# Reshaping a nanobody against a Nostocales ASCH domain protein

The target is an ASCH domain-containing protein from Nostocales, possibly a single domain of it: MKAISLWQPWASLIPLGMKQVETRHWSTRYKGDLLICSARRDNSSQETYFYEVVKPINPKLTYNDFPFGMAVAVVNLKNCLLMTNELISKQTSLEISLGLWEVGRYAWMFDNIRPIKPFEVIGRQGLFEVNFNG

The starting binder is a nanobody: QVQLVESGGGLVQPGGSLRLSCAASRSFGSARYVGWYRQAPGKERESVASHQTGVGGRYADSVKGRFTISRDNAKNTVYLQMNSLKPEDTAVYYCTTIDADGREFSWGQGTQVTVSS

Co-folded model of the target and the binder:
Amino acid sequence: MKAISLWQPWASLIPLGMKQVETRHWSTRYKGDLLICSARRDNSSQETYFYEVVKPINPKLTYNDFPFGMAVAVVNLKNCLLMTNELISKQTSLEISLGLWEVGRYAWMFDNIRPIKPFEVIGRQGLFEVNFNG
Amino acid sequence: QVQLVESGGGLVQPGGSLRLSCAASRSFGSARYVGWYRQAPGKERESVASHQTGVGGRYADSVKGRFTISRDNAKNTVYLQMNSLKPEDTAVYYCTTIDADGREFSWGQGTQVTVSS
């Protein structure tokens, strides 16, 4: 299964239903099942982002509960769209606040988001393969 | 990488007001997190105020009702209106936003605010 790696807290926001679009400066032609993995990196900026940005939106969450270095969800990658002013204007305020929305970047549109029991994964840059059959 | 420049600091008497500005080298984006932090001598840097679309303005308890964050997206500028200033507000004030694909904070150089008789 193809996979991508995100830093926490962004990785877990996907199975939590808060984040349905990943924002990147690069695109893919791939469509279909995509494994969402959390990176092992855990720095003070990630924890600061959680308490300044995420916690106010969902006060029941606790930063220390997020899994690191693990697969956390399977999604369907529906489309990878070039960001335009029109596309950005159609996004919810929540989605905008959880990504980097700028003209010329790419919106990785997810649907059929399926939380999974976390399992360890060694992440890589870009799209990579993981032995997982759902 | 966004560059941030704070201005508007200075010496003011207790009960006075100041308006801090933070100019960005590029667009914040209408929904992007922006924040103000401060650091007093011998203390850790602390959050003062922040703004995020969908959440609104947030404030530390020590400044609620006295400070107001606002932004002018057309000018790529964030403001901190500071009213009823106290000696305890004396610090270097830093503006921050999230950068590097939404993963790291960018910081300005800071502006000194001194509240003294």

Structures and binding effects alike are computed, not measured. Numbering is sequential along each chain, not by an antibody scheme.

The nanobody sits against a target helix, with its Tyr33 (CDR1) and framework residues Tyr37 and Ser47 hydrogen-bonding to target Glu52. CDR3 lies against target Tyr49 and Trp7, while CDR2 covers target Val53, Pro56 and Ile57. Each design is built from and compared with the parent, the best design so far.

## Design 1

Problem: What follows from p.Ser27His, p.Arg58Lys and p.Gly102Arg? Binder Ser27 has no lasting contact, Arg58 hydrogen-bonds to target Glu52's backbone and rests on target Pro56, and Gly102 grazes target Trp10, Tyr49 and Leu100.

Solution: Predicted binding is weaker, so the parent stays. The complex cannot be modelled reliably, leaving the responsible replacement unknown.

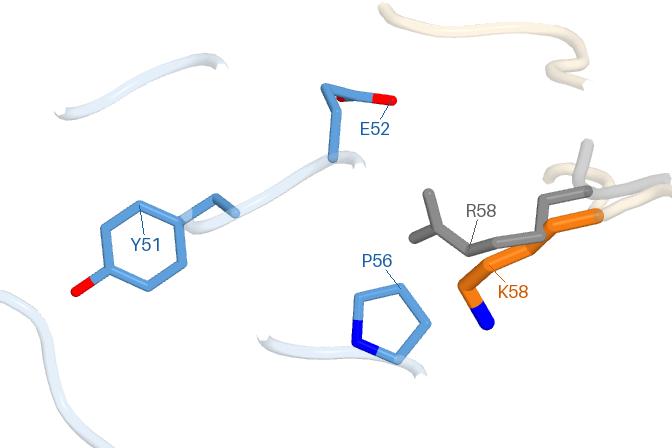
The p.Arg58Lys site, with the old side chain gray, the new one orange, and target Tyr51, Glu52 and Pro56 blue. These views use one predicted model apiece and draw its polar contacts as dashes; the text counts only contacts that most of the models share.

## Design 2

Problem: Binder Thr53 brushes target Ser93 and Ser97, and Ile98 lies against target Tyr49. What do p.Thr53Arg and p.Ile98Phe do?

Solution: This is a better predicted binder and becomes the parent. Arg53 hydrogen-bonds to target Ser93, and Phe98 meets target Trp10 as well as Tyr49. Longer reach and aromatic packing may both help, though their effects cannot be separated. Other contacts rearrange: binder Arg26 pairs with target Glu102 and Ala100 meets target Leu100, while Ser47 releases target Glu52.

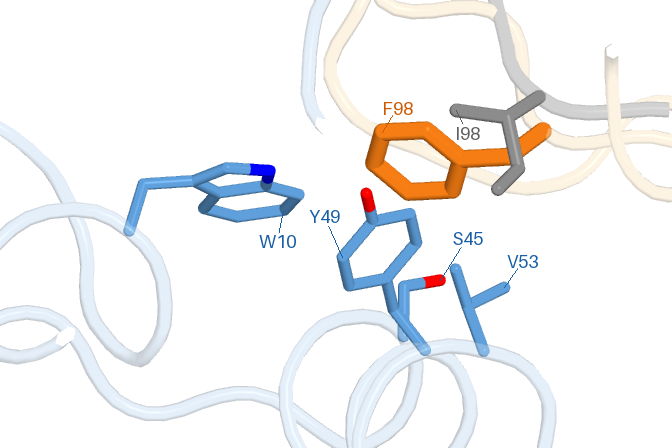
The p.Ile98Phe site with target Trp10, Ser45, Tyr49 and Val53.

## Design 3

Problem: Binder Ser50 skims target Glu52, while Phe105 covers target Ser45, Thr48 and Tyr49. How do p.Ser50Asn and p.Phe105Tyr fare?

Solution: The design ranks far worse and is dropped. Its placement is uncertain, but either larger side chain might crowd the target helix.

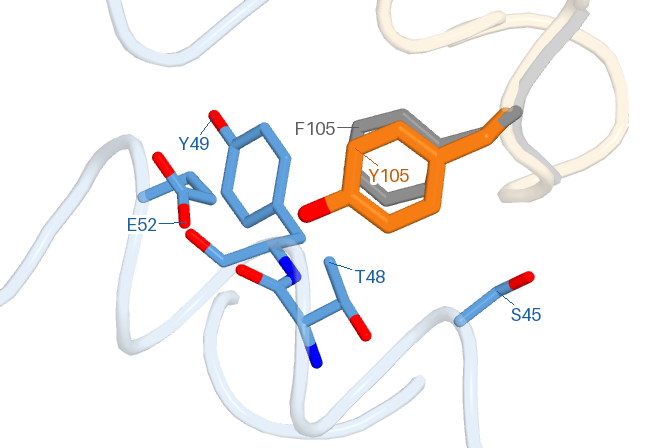
The p.Phe105Tyr variant laid onto the parent's pose, with target Ser45, Thr48 and Tyr49.

## Design 4

Problem: Binder Ser30 grazes target Ile96, Arg53 bonds to target Ser93, and Phe98 contacts target Trp10 and Tyr49. What about p.Ser30Tyr, p.Arg53Gln and p.Phe98Thr?

Solution: Together they are predicted to be very damaging, and none is kept. No dependable pose emerges. Small, polar threonine probably cannot match phenylalanine's aromatic packing, though the other replacements may contribute.

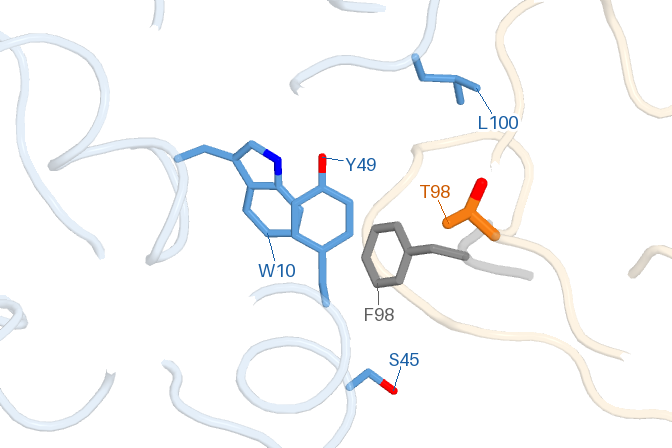
The p.Phe98Thr site with target Trp10, Tyr49 and Leu100.

## Design 5

Problem: Ala100 in CDR3 rests on target Leu100. What does p.Ala100Arg do alone?

Solution: The design is predicted to bind more weakly, so alanine stays. A long, charged side chain may suit this hydrophobic contact poorly, but no reliable pose confirms that.

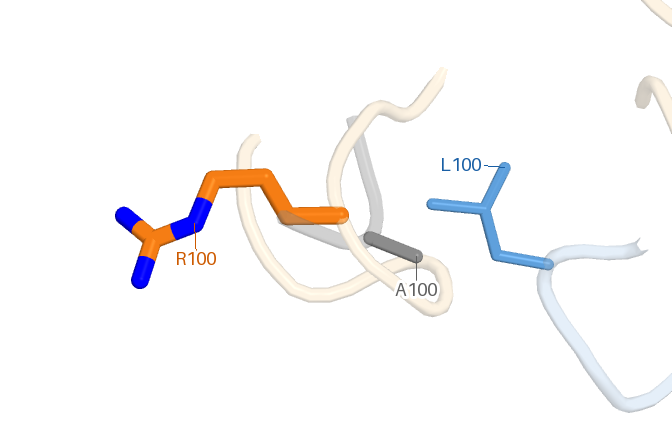
The p.Ala100Arg site with target Leu100.

## Design 6

Problem: Val34 in CDR1 makes no consistent target contact. Does p.Val34Leu matter?

Solution: It is predicted to be advantageous and is carried forward. Leu34 also lacks a lasting contact, but binder Tyr37 now packs against target Glu52. The effect is presumably indirect, perhaps through the nanobody's internal packing.

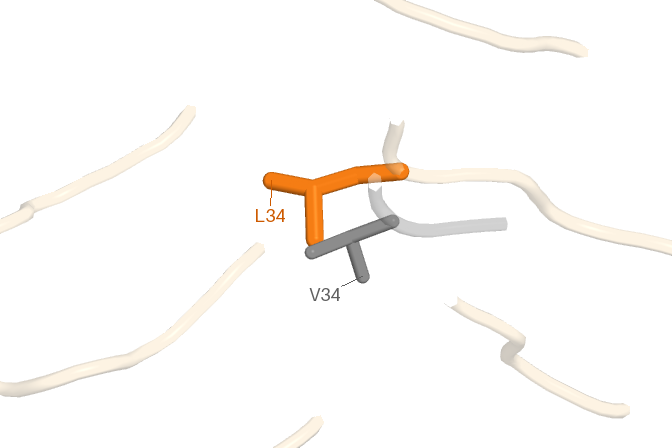
The p.Val34Leu site, with no target residue near enough to draw.

## Design 7

Problem: Arg103 in CDR3 leans on target Trp7. How does p.Arg103Leu compare?

Solution: It gives a poorer predicted binder and is set aside. Leu103 touches target Trp7 and Trp10, but the parent's salt bridge between binder Arg58 and target Glu52 disappears. That loss may outweigh the added hydrophobic contact.

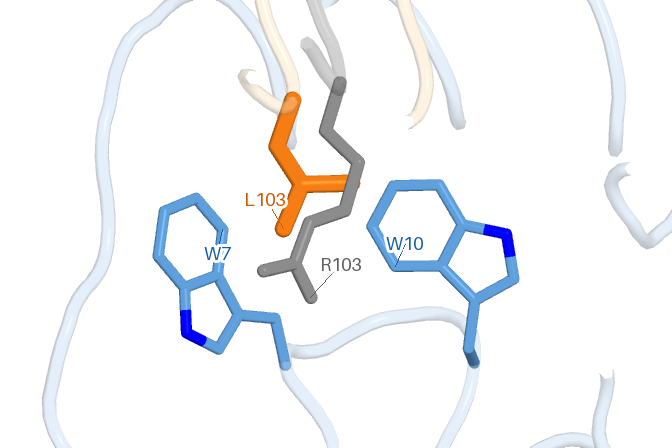
The p.Arg103Leu site with target Trp7 and Trp10.

## Design 8

Problem: Binder Ser30 has no persistent contact, and Ala100 touches target Leu100. What happens with p.Ser30Arg and p.Ala100Arg?

Solution: Predicted binding is much weaker, and the parent stands. The pose is unresolved. Arg100 may again sit badly against the leucine, as inferred in design 5, while Arg30's share is unknown.

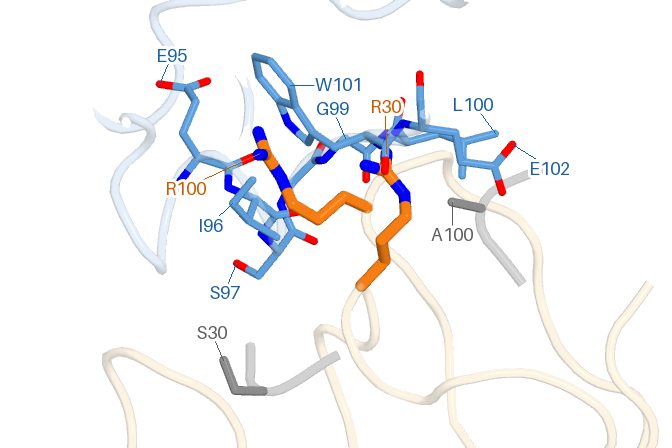
The p.Ala100Arg and p.Ser30Arg variant laid onto the parent's pose, with target Glu95 through Glu102.

## Design 9

Problem: Binder Tyr33 hydrogen-bonds to target Glu52 and packs against it and Val53, while binder Arg103 meets target Trp7. What do p.Tyr33Phe and p.Arg103Val bring?

Solution: The pair ranks far worse and is discarded. There is no trustworthy pose. Phenylalanine lacks the hydroxyl that bonds to Glu52, a possible cost in this parent, but valine could also be responsible.

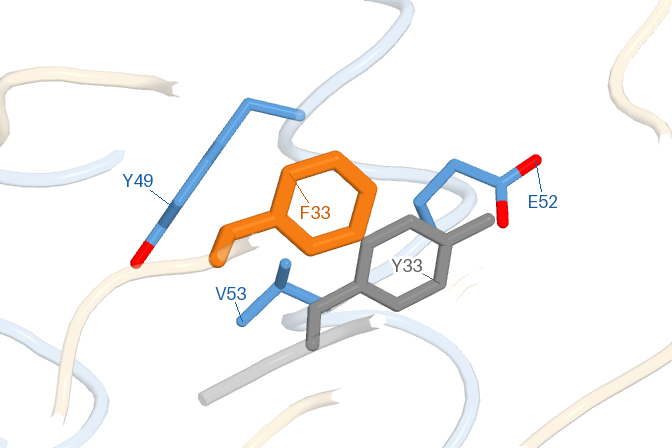
The p.Tyr33Phe site with target Tyr49, Glu52 and Val53.

## Design 10

Problem: Ala31 in CDR1 nestles against target Ser93 and Ile96, and Gly56 in CDR2 has no stable contact. How do p.Ala31Phe and p.Gly56Ala fare?

Solution: They make a much poorer predicted binder and are dropped. Neither new residue holds a target contact. The ring may not fit where alanine did, or the loop may need glycine's flexibility.

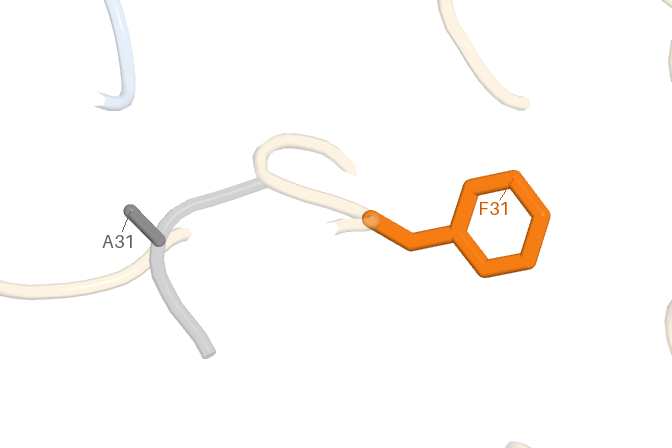
The p.Ala31Phe site, with the parent laid onto the new pose and no target residue near enough to draw.

## Design 11

Problem: Gln52 in CDR2 packs against target Val53 and hydrogen-bonds to its backbone. What does p.Gln52Ile change?

Solution: Predicted binding is weaker, so glutamine stays. Ile52 keeps the packing but loses the hydrogen bond, and binder Arg53 loses its bond to target Ser93. Isoleucine seems to offer nothing in return.

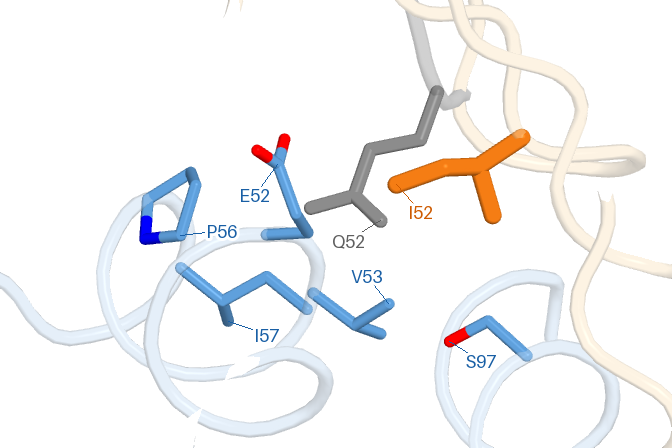
The p.Gln52Ile site with target Val53, Ile57 and Ser97.

## Design 12

Problem: In CDR3, Glu104 brushes target Ser45, and Phe105 lies on target Ser45, Thr48 and Tyr49. What follows from p.Glu104Asp and p.Phe105Tyr?

Solution: The design is predicted to bind far more weakly and is not kept. It has no reliable pose. Design 3 shares Tyr105, suggesting that the added hydroxyl fits poorly, although neither design isolates it.

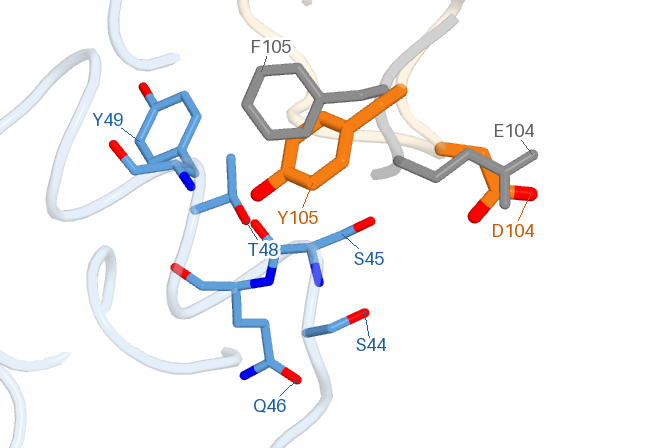
The p.Phe105Tyr and p.Glu104Asp variant laid onto the parent's pose, with target Ser45, Thr48 and Tyr49.

## Design 13

Problem: Binder Arg103 rests against target Trp7. What does p.Arg103Val do by itself?

Solution: It ranks worse, leaving the parent unchanged. Val103 contacts target Trp7, Trp10 and Gln46, and binder Ser47 regains its bond to target Glu52. However, binder Gln52 leaves target Val53 and Arg53 loses its bond to target Ser93. As with leucine, distant losses may outweigh the gains.

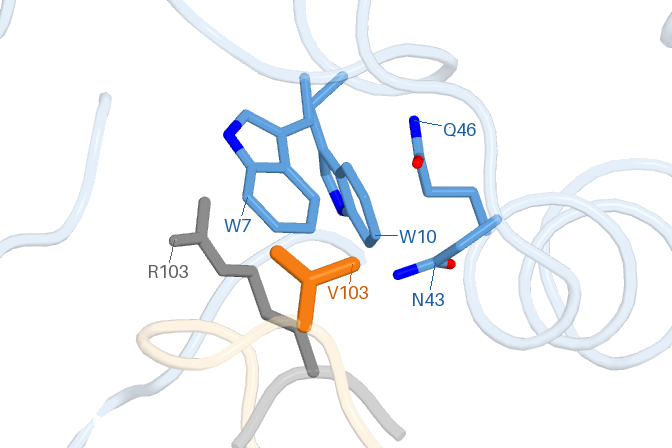
The p.Arg103Val site with target Trp7, Trp10 and Gln46.

## Design 14

Problem: Binder Gln52 bonds to and packs against target Val53, Val55 touches target Pro56, and Arg103 touches target Trp7. How do p.Gln52Thr, p.Val55Leu and p.Arg103Val combine?

Solution: The design is predicted to bind more tightly and becomes the parent. The pose shifts: Thr52 meets target Val53 and Ser97, Leu55 spans target Ile57, Ser93 and Ser97, and Val103 only grazes target Trp7 and Ser45. Binder Arg32 gains a hydrogen bond to target Gly99's backbone, while Arg53 loses its bond to target Ser93. Since Val103 alone ranks worse, the CDR2 replacements probably drive the gain or change what valine does.

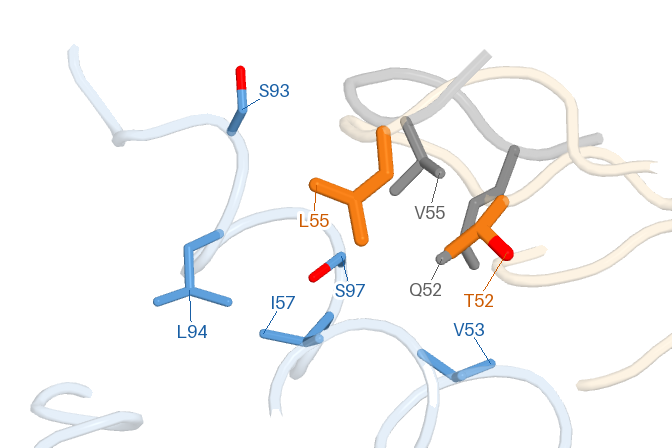
The p.Val55Leu and p.Gln52Thr sites, with the parent laid onto the new pose, beside target Val53, Ile57, Ser93 and Ser97.

## Design 15

Problem: Binder Tyr33 bonds to target Glu52 and packs against it and Val53, while binder Gly57 and Ala100 now lack lasting contacts. What about p.Tyr33Phe, p.Gly57Asp and p.Ala100Arg?

Solution: They are predicted to be tolerated, ranking about the same, and the parent stays. Phe33 keeps only the packing against target Glu52, so the hydroxyl appears dispensable here. Asp57 and Arg100 hold no contacts. Arginine may now be acceptable because position 100 no longer presses on target Leu100.

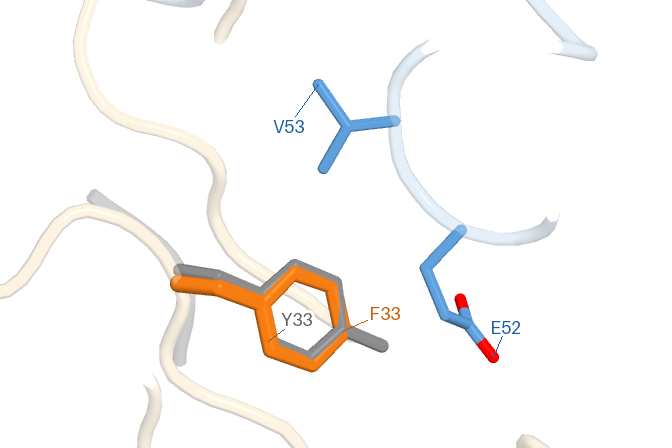
The p.Tyr33Phe site with target Glu52 and Val53.

## What the predictions favor

Design 14 is the best overall and ranks far better than the start. It carries p.Val34Leu, p.Gln52Thr, p.Thr53Arg, p.Val55Leu, p.Ile98Phe and p.Arg103Val, and its interface is modelled with confidence.

Final sequence: QVQLVESGGGLVQPGGSLRLSCAASRSFGSARYLGWYRQAPGKERESVASHTRGLGGRYADSVKGRFTISRDNAKNTVYLQMNSLKPEDTAVYYCTTFDADGVEFSWGQGTQVTVSS

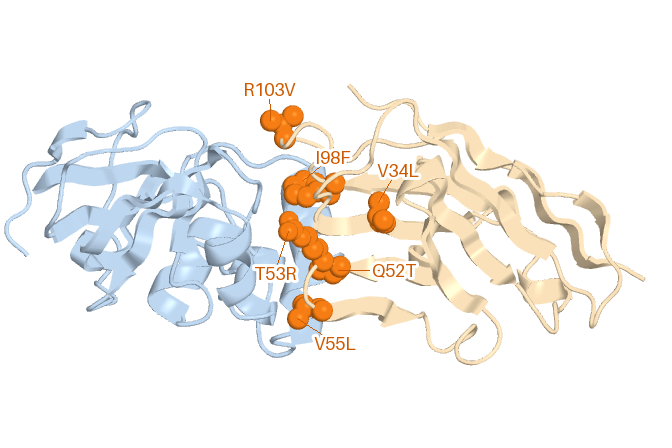
The final complex, with the target pale blue, the binder pale orange and side chains that differ from the start as orange spheres.

The predictions favor polar partners around target Glu52: hydrogen bonds from binder Tyr33, Tyr37 and Ser47, and a salt bridge from Arg58. Beside them, the aromatic rings of binder Phe98 and Phe105 cover target Tyr49. In CDR2, compact Thr52 with hydrophobic Leu55 suits target Val53, Ile57 and Ser97, while long Arg53 reaches target Ile96 and Trp101. Binder Arg32 holds the target loop at Gly99, and Leu34 appears to help indirectly.

They disfavor combinations containing binder Thr98, Tyr105 or Phe31, though none is tested alone, and arginine at position 100 while that position touches target Leu100. Lone hydrophobic replacements at binder positions 52 and 103 also rank worse, so new packing should be weighed against the polar contacts lost across the whole interface.